Researcher: The target is a DUF4949 domain-containing protein from Legionella.

Target sequence: MKFSTKLSLLAGALIFAGSSFADPVCPDLKEIQLGGFSVAFGTANHYFTYKLSNYNTDTSWGFIMGPFAVPTREAALEAAYSALSSMNGSGIYYHECIYSTGISDLYAIAIQDPIVIPEKLKESIKSLMQ

Starting minibinder: DEDESDIEIIGPGADLPDDVEVRRVLIRVSGGFLLIIFEAIQDGEPVALIITPYKGELYLVRVNLKDRELTEERIERIRKIIREKLEAL

Here is the predicted structure of the unmutated complex.
Amino acid sequence: MKFSTKLSLLAGALIFAGSSFADPVCPDLKEIQLGGFSVAFGTANHYFTYKLSNYNTDTSWGFIMGPFAVPTREAALEAAYSALSSMNGSGIYYHECIYSTGISDLYAIAIQDPIVIPEKLKESIKSLMQ
Amino acid sequence: DEDESDIEIIGPGADLPDDVEVRRVLIRVSGGFLLIIFEAIQDGEPVALIITPYKGELYLVRVNLKDRELTEERIERIRKIIREKLEAL
Repeated sequence: MKFSTKLSLLAGALIFAGSSFADPVCPDLKEIQLGGFSVAFGTANHYFTYKLSNYNTDTSWGFIMGPFAVPTREAALEAAYSALSSMNGSGIYYHECIYSTGISDLYAIAIQDPIVIPEKLKESIKSLMQ
Repeated sequence: DEDESDIEIIGPGADLPDDVEVRRVLIRVSGGFLLIIFEAIQDGEPVALIITPYKGELYLVRVNLKDRELTEERIERIRKIIREKLEAL
């Protein structure tokens, strides 16, 4: 079974044209490879793997890989570790950090600060809005 | 315009229901807000089952698609509603 997973669907969100000198530096692939994955999610034949980590940067990153057409989460994690260990190169920032897996229809993306709001900041925001 | 009553946070957890036929999987990312969208049929109805990370957890969201196409504009409206609902937790 083939997934239709489209990284290009975010191309229309390229809003930075000509205004930013400080694009984020993508996490080093070696740091991602050391971190591995903490969870697989989805359903049979449609799994993704995920890890939240700073990857030795000053912000948090959500790293996702998939889709995996395997029957179980355990099989997806095994496939993801295997694919990750074989990857080379650097992340390329294009709205988010994109890493080449070398495998058709298998995507690897690092997302900066995947909507993580510290509880103290959340309380401060609520206080200001009253 | 998207009806907020058609969008439901099922809860933390990333298990899709067993009774769905997945037809297409999409990934959308904007401003650090990731959606993994499973276009599916559940109990004969077209739905989107969406996995999204928030505050270190994975959340499952169900969207009743009704008779309307899941266009890029619609996905963006759904994303905004999901973000609002998650921030209200």

Modeller: All structures and binding effects here are computed, and only experiments could confirm them.

Researcher: True or false: R28L+Y54H+E87M would outperform the starting design in binding.

Modeller: False, they are predicted to roughly tie. The binder's Arg28 grazes target Lys6 and its Tyr54 rests against target Ile115. Both contacts fade as the pose shifts, so neither seems essential. Binder position 87 has no lasting contact either way. The starting design remains the incumbent.

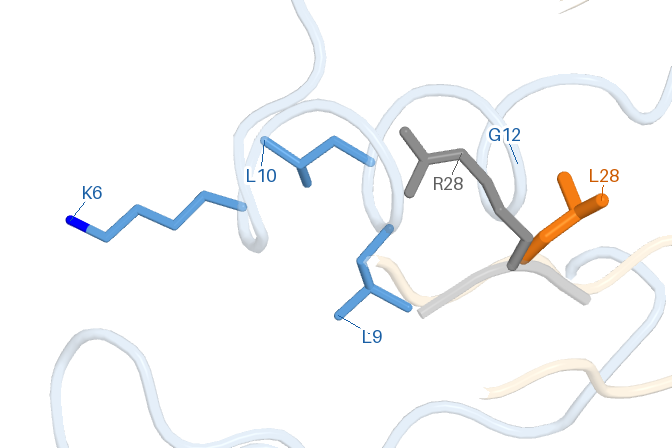
R28L is shown with target Lys6, Leu9 and Leu10, with the old side chain gray, the new one orange and target residues blue. The close-ups each come from a single predicted structure, whose polar contacts are dashed; the description keeps to bonds found in a majority of the models.

Researcher: Is L26Q+L34F+F38M+L89I bad news for binding?

Modeller: Yes, very bad news in the prediction. The incumbent's Leu34 sits against target Ile64 and Ile111, and its Phe38 against target Gly42, His46 and Phe48, while the other edited sites contribute little contact. The variant cannot be placed reliably, so crowding at 34 and losing the ring at 38 are only suspects.

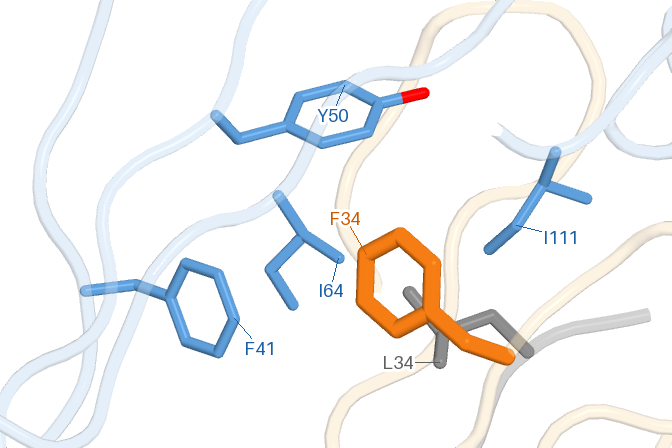
L34F is overlaid on the incumbent's pose beside target Ile64 and Ile111.

Researcher: Rate S5K+L16I+V25I+L26I as positive, negative or null for affinity.

Modeller: Strongly positive, by prediction, making this the incumbent. Binder Ile16 keeps the contacts with target Gly42 and Thr43, and binder Ile25 those with target His46 and Phe48, perhaps filling that space better. Binder Asp15 takes over from Ala14 against target Phe41 and gains a hydrogen bond to the target's Gly42 backbone. Binder Lys5 and Ile26 make no stable contact. No single edit can be credited.

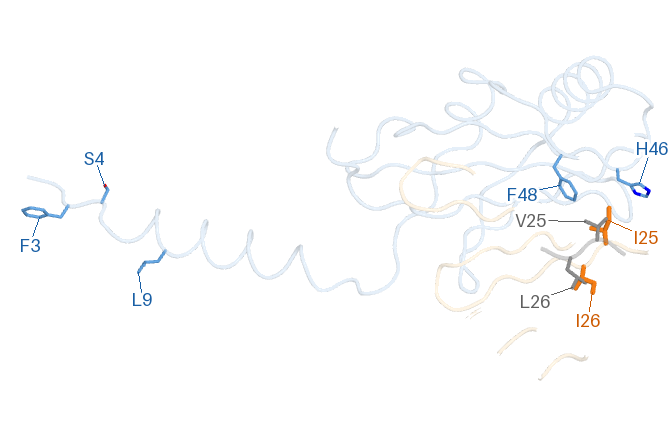
V25I+L26I is shown with target Ser4, His46 and Phe48.

Researcher: True or false: I27L+I51N+G56A makes the binder weaker.

Modeller: True, it is predicted to be much weaker, with no dependable pose. The incumbent's Ile27 meets target Phe48 and Tyr107, its Ile51 meets target Phe41, and its Gly56 backbone bonds to target Asp113. Polar asparagine may be a poor partner for the Phe41 ring.

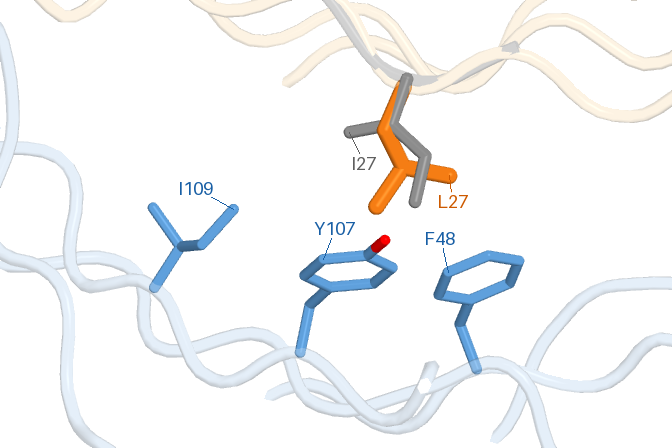
I27L is overlaid on the incumbent's pose beside target Phe48, Tyr107 and Ile109.

Researcher: What is your best estimate: does D15H+I16T+D18S strengthen, weaken or preserve binding?

Modeller: It weakens it greatly, by this estimate. The binder loop's Asp15 and Asp18 both form salt bridges with target Arg73, whereas their replacements lose contact and the pose moves. Binder Thr16 adds a hydrogen bond to target Gly42, apparently too little to offset the missing charges.

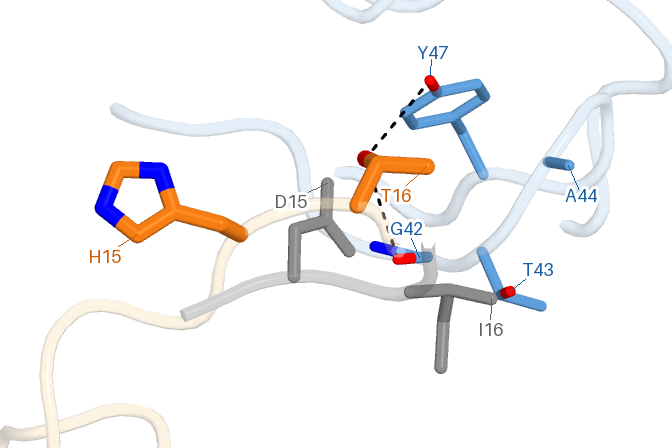
D15H+I16T is shown with target Gly42 and Thr43, with the incumbent overlaid on the new pose.

Researcher: True or false: V29N+G32K+P53L+L58Y would outperform the incumbent.

Modeller: False, it is expected to underperform badly. Binder Val29 and the Gly32 backbone engage target Glu96, binder Pro53 skims target Tyr50, and binder Leu58 lies against target Phe41 and Tyr50. Larger replacements may not fit, but there is no trustworthy pose to show it.

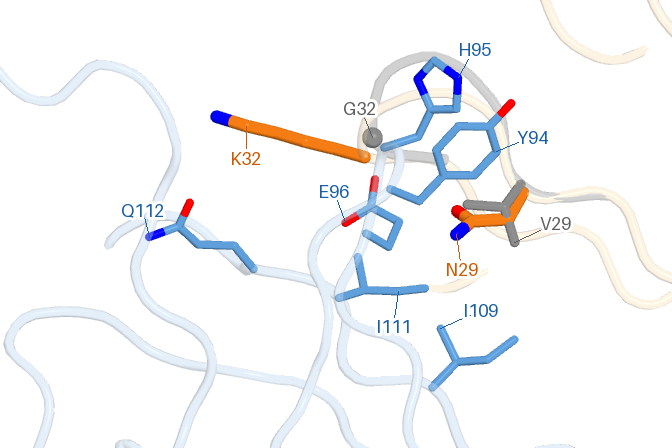
V29N+G32K is overlaid on the incumbent's pose beside target Glu96 and Ile111.

Researcher: Is D15E+I16M+L34H+L58W bad news for binding?

Modeller: Yes, predicted binding is far worse, and no clear pose emerges. The edits lengthen two loop residues beside target Gly42, put polar histidine against target Ile64 and Ile111, and bring bulky tryptophan to target Phe41 and Tyr50. Any could spoil the fit.

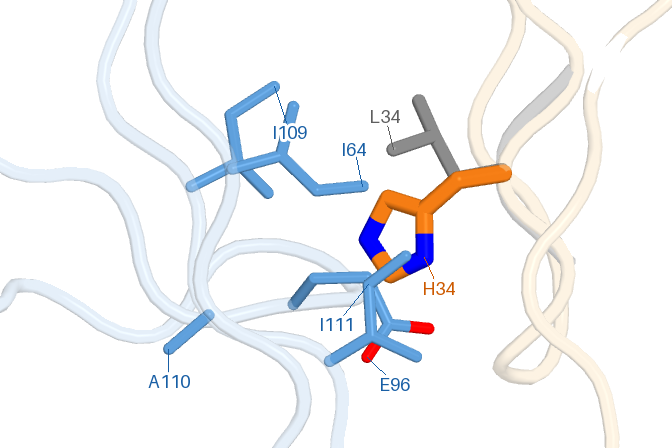
L34H is overlaid on the incumbent's pose beside target Ile64, Glu96 and Ile111.

Researcher: Rate L34Q alone as positive, negative or null for affinity.

Modeller: Strongly negative, as modelled. Binder Gln34 still reaches target Ile111 but loses Ile64, the pose shifts, and binder Val29 leaves target Glu96. This isolated edit suggests that the two isoleucines need a hydrophobic partner, since their side chains offer an amide no hydrogen bonds.

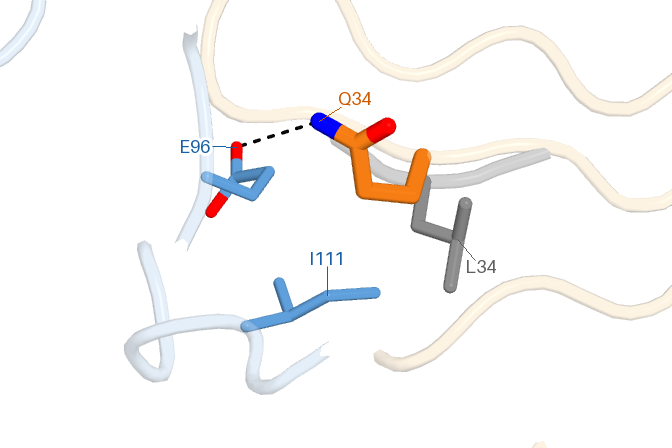
L34Q is shown with target Glu96 and Ile111.

Researcher: True or false: I25T+G32Y+I51S makes the binder weaker.

Modeller: True, much weaker in the prediction. Binder Thr25 keeps target Phe48 and now hydrogen-bonds to His46. Binder Tyr32 trades glycine's bond to target Glu96 for one to Tyr93, plus packing against Gln112, Ile117 and Ile125. Binder Ser51 still touches target Phe41. These contacts don't explain the drop, though serine offers that ring less nonpolar surface.

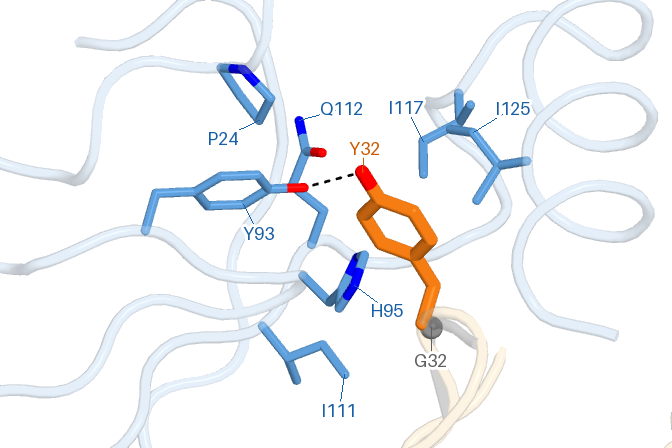
G32Y is shown with target Tyr93, Gln112, Ile117 and Ile125.

Researcher: Would you estimate that I27P+F38N+L58I strengthens, weakens or preserves binding?

Modeller: It weakens it sharply, by this estimate, leaving the pose unresolved. Binder Ile27 and Phe38 both cover target Phe48, and binder Leu58 meets target Phe41 and Tyr50. Proline lacks the backbone NH used in strand pairing and asparagine gives up an aromatic surface, so both are plausible causes.

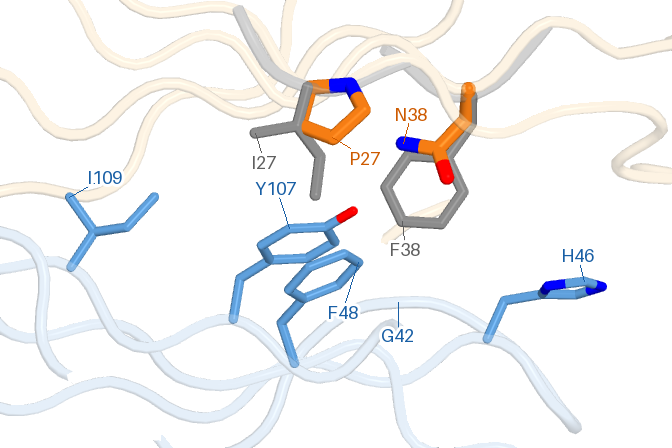
I27P+F38N is overlaid on the incumbent's pose beside target His46, Phe48 and Tyr107.

Researcher: True or false: D15E+I36V+P53F+L89Q would outperform the incumbent.

Modeller: False, it is predicted to fall far behind. Binder Glu15 keeps only the salt bridge to target Arg73, and binder Val36 keeps target Phe41 and Phe48 but loses Ile64. Binder Phe53 presses against target Phe41 and Tyr50, while position 89 stays uninvolved. The pose shifts, possibly to accommodate the new ring, and contacts made by binder Val29, Gly56 and Leu58 are lost.

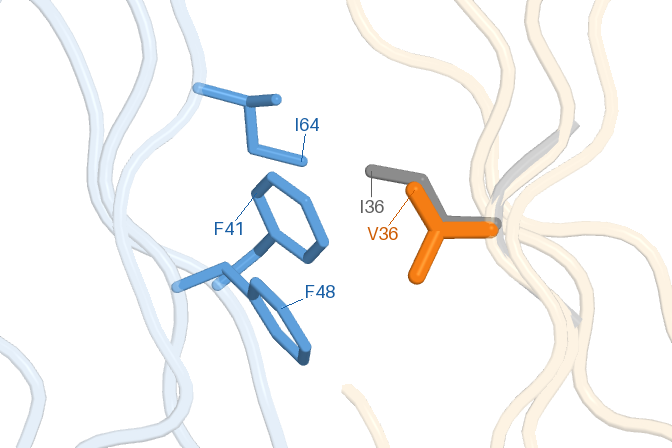
I36V is shown with target Phe41, Phe48 and Ile64, with the incumbent overlaid on the new pose.

Researcher: Is I36V by itself bad news for binding?

Modeller: No, it is predicted to be good news, and this becomes the incumbent. The shorter side chain on the binder's third strand again retains target Phe41 and Phe48 while giving up Ile64. That doesn't explain the gain, but the previous variant's decline probably involves its other edits.

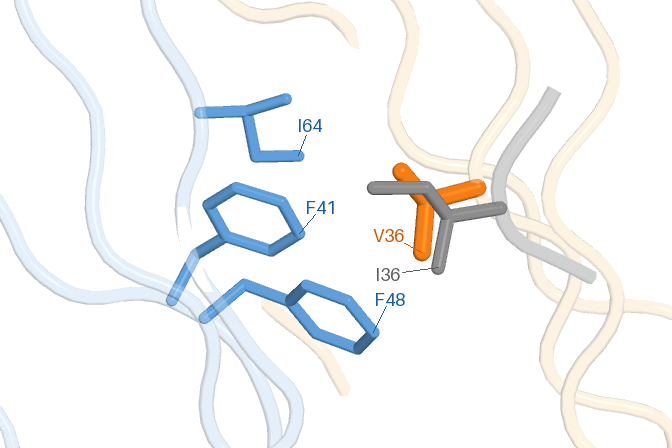
I36V is shown with target Phe41, Phe48 and Ile64.

Researcher: Rate L34S+V36A+P53G+L58E as positive, negative or null for affinity.

Modeller: Heavily negative, by prediction, with no convincing pose. These binder positions cover target Phe41, Phe48, Tyr50, Ile64 and Ile111. Shrinking three and charging the fourth probably dismantles the matching hydrophobic face.

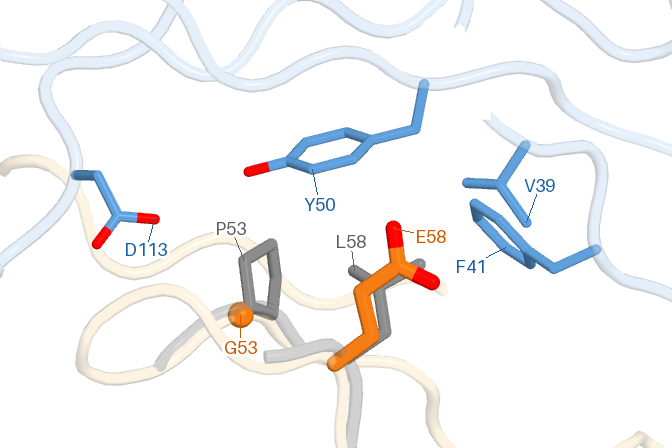
P53G+L58E is overlaid on the incumbent's pose beside target Phe41 and Tyr50.

Researcher: True or false: D18E+R23I+F33I makes the binder weaker.

Modeller: True, it is modelled as weaker. Binder position 18 still brushes target Thr43 but no longer Arg73, and positions 23 and 33 have no lasting contact before or after. The cost may be indirect: binder Asp15 loses target Phe41 and its bond to Gly42, and binder Val22 leaves target His46, despite new packing around Thr43.

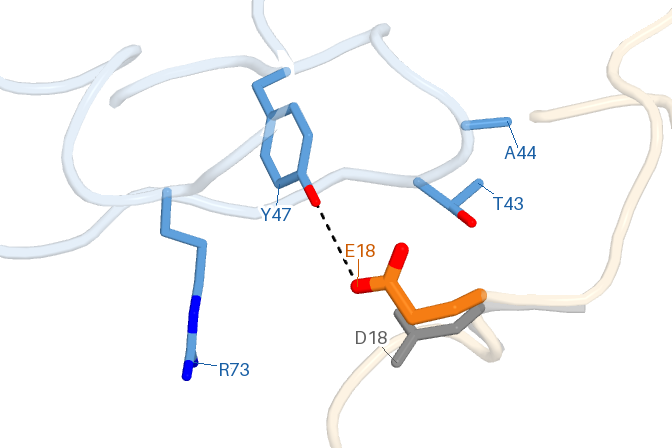
D18E is shown with target Thr43, Ala44, Tyr47 and Arg73.

Researcher: By your best estimate, does G32P+Y54D+R83F strengthen, weaken or preserve binding?

Modeller: It weakens it, by this estimate. In a shifted pose, binder Pro32 gains packing with target Pro114 and Ile117, and binder Phe83 with target Lys122. Binder Asp54 loses tyrosine's contact with target Pro114 and only grazes Ile115. A charge may suit that nonpolar stretch poorly, though its effect is not isolated.

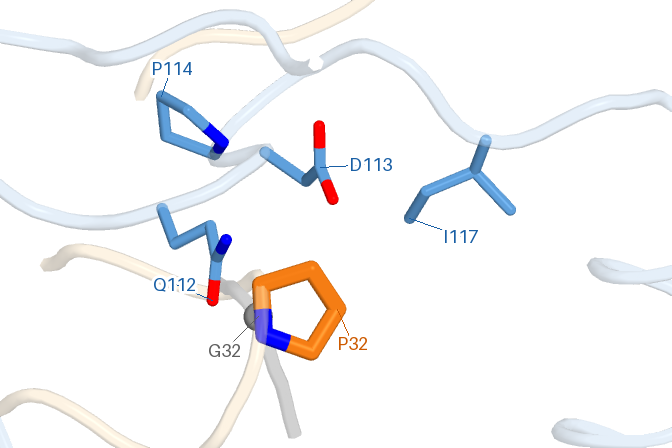
G32P is shown with target Gln112, Pro114 and Ile117.

Researcher: True or false: R24A+I25T+F33I would outperform the incumbent.

Modeller: True, it is predicted to bind better and becomes the incumbent. Binder Thr25 keeps target His46 and Phe48, hydrogen-bonds to target Thr5, and pairs backbones with target Ser4 and Lys6. Binder Ile27 and Val29 gain backbone bonds to target Ser8, so strand pairing may explain the improvement. Binder Ala24 just reaches target Ser4, and binder Ile33 remains out of steady contact. I25T and F33I each also appear in a losing variant, so context seems to matter.

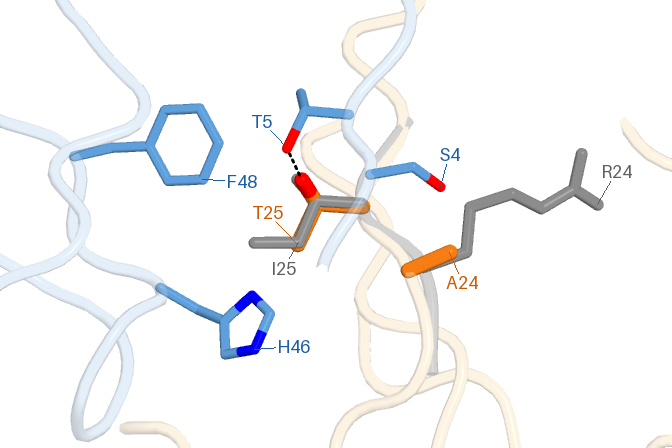
R24A+I25T is shown with target Ser4, Thr5, His46 and Phe48.

Researcher: Is D15L+D18S+F38D+I51L bad news for binding?

Modeller: Yes, very bad news as computed, with no reliable pose. The loop loses its acids near target Arg73, while aspartate replaces the binder ring lying against target Phe41, His46 and Phe48. Both changes look costly, and reshaping binder position 51 beside target Phe41 may contribute.

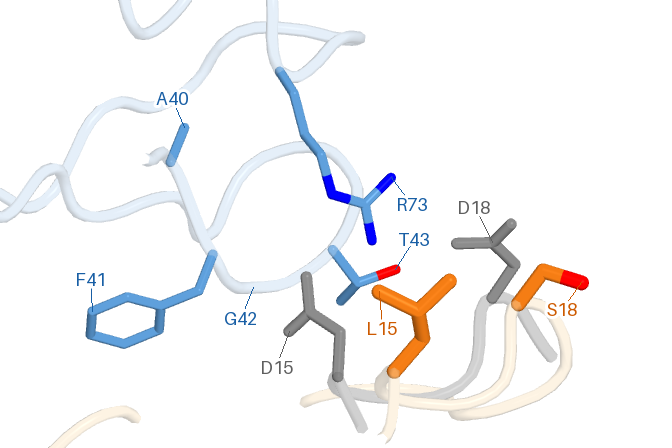
D15L+D18S is overlaid on the incumbent's pose beside target Phe41, Gly42 and Arg73.

Researcher: Which design is best overall?

Modeller: The incumbent, carrying S5K+L16I+R24A+V25T+L26I+F33I+I36V, is predicted to bind far better than the start, with a confidently modelled interface.

Its sequence: DEDEKDIEIIGPGADIPDDVEVRATIIRVSGGILLVIFEAIQDGEPVALIITPYKGELYLVRVNLKDRELTEERIERIRKIIREKLEAL

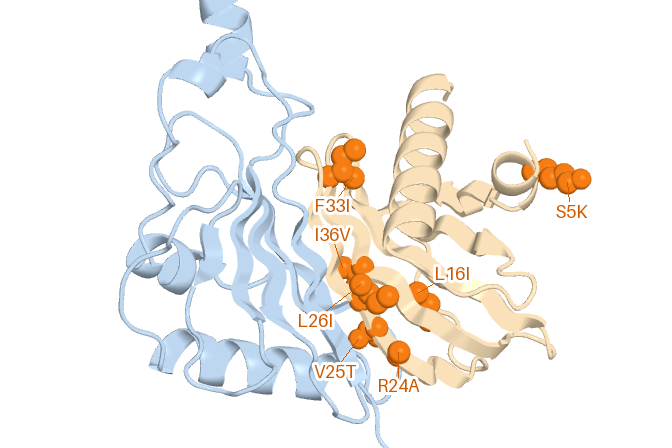
The final complex shows the target in pale blue, the binder in pale orange and side chains that differ from the start as orange spheres.

Researcher: What does this target want from a binder?

Modeller: The predictions favor a hydrophobic sheet face over target Phe41, Phe48, Tyr50, Ile64 and Ile111. On the binder, single edits support leucine over glutamine at 34 and valine over isoleucine at 36. Combined edits suggest keeping aromatic Phe38, compact Pro53 and aliphatic Ile27, Ile51 and Leu58.

Around that face, they favor an acidic binder loop, with Asp15 reaching target Arg73 and binder Ile16 against target Gly42 and Thr43. They also favor a binder strand from Thr25 to Val29 that pairs with target Ser4 through Leu10. They argue against putting charged, polar or much bulkier side chains in the central face, removing the loop's acids, or placing proline in the pairing strand.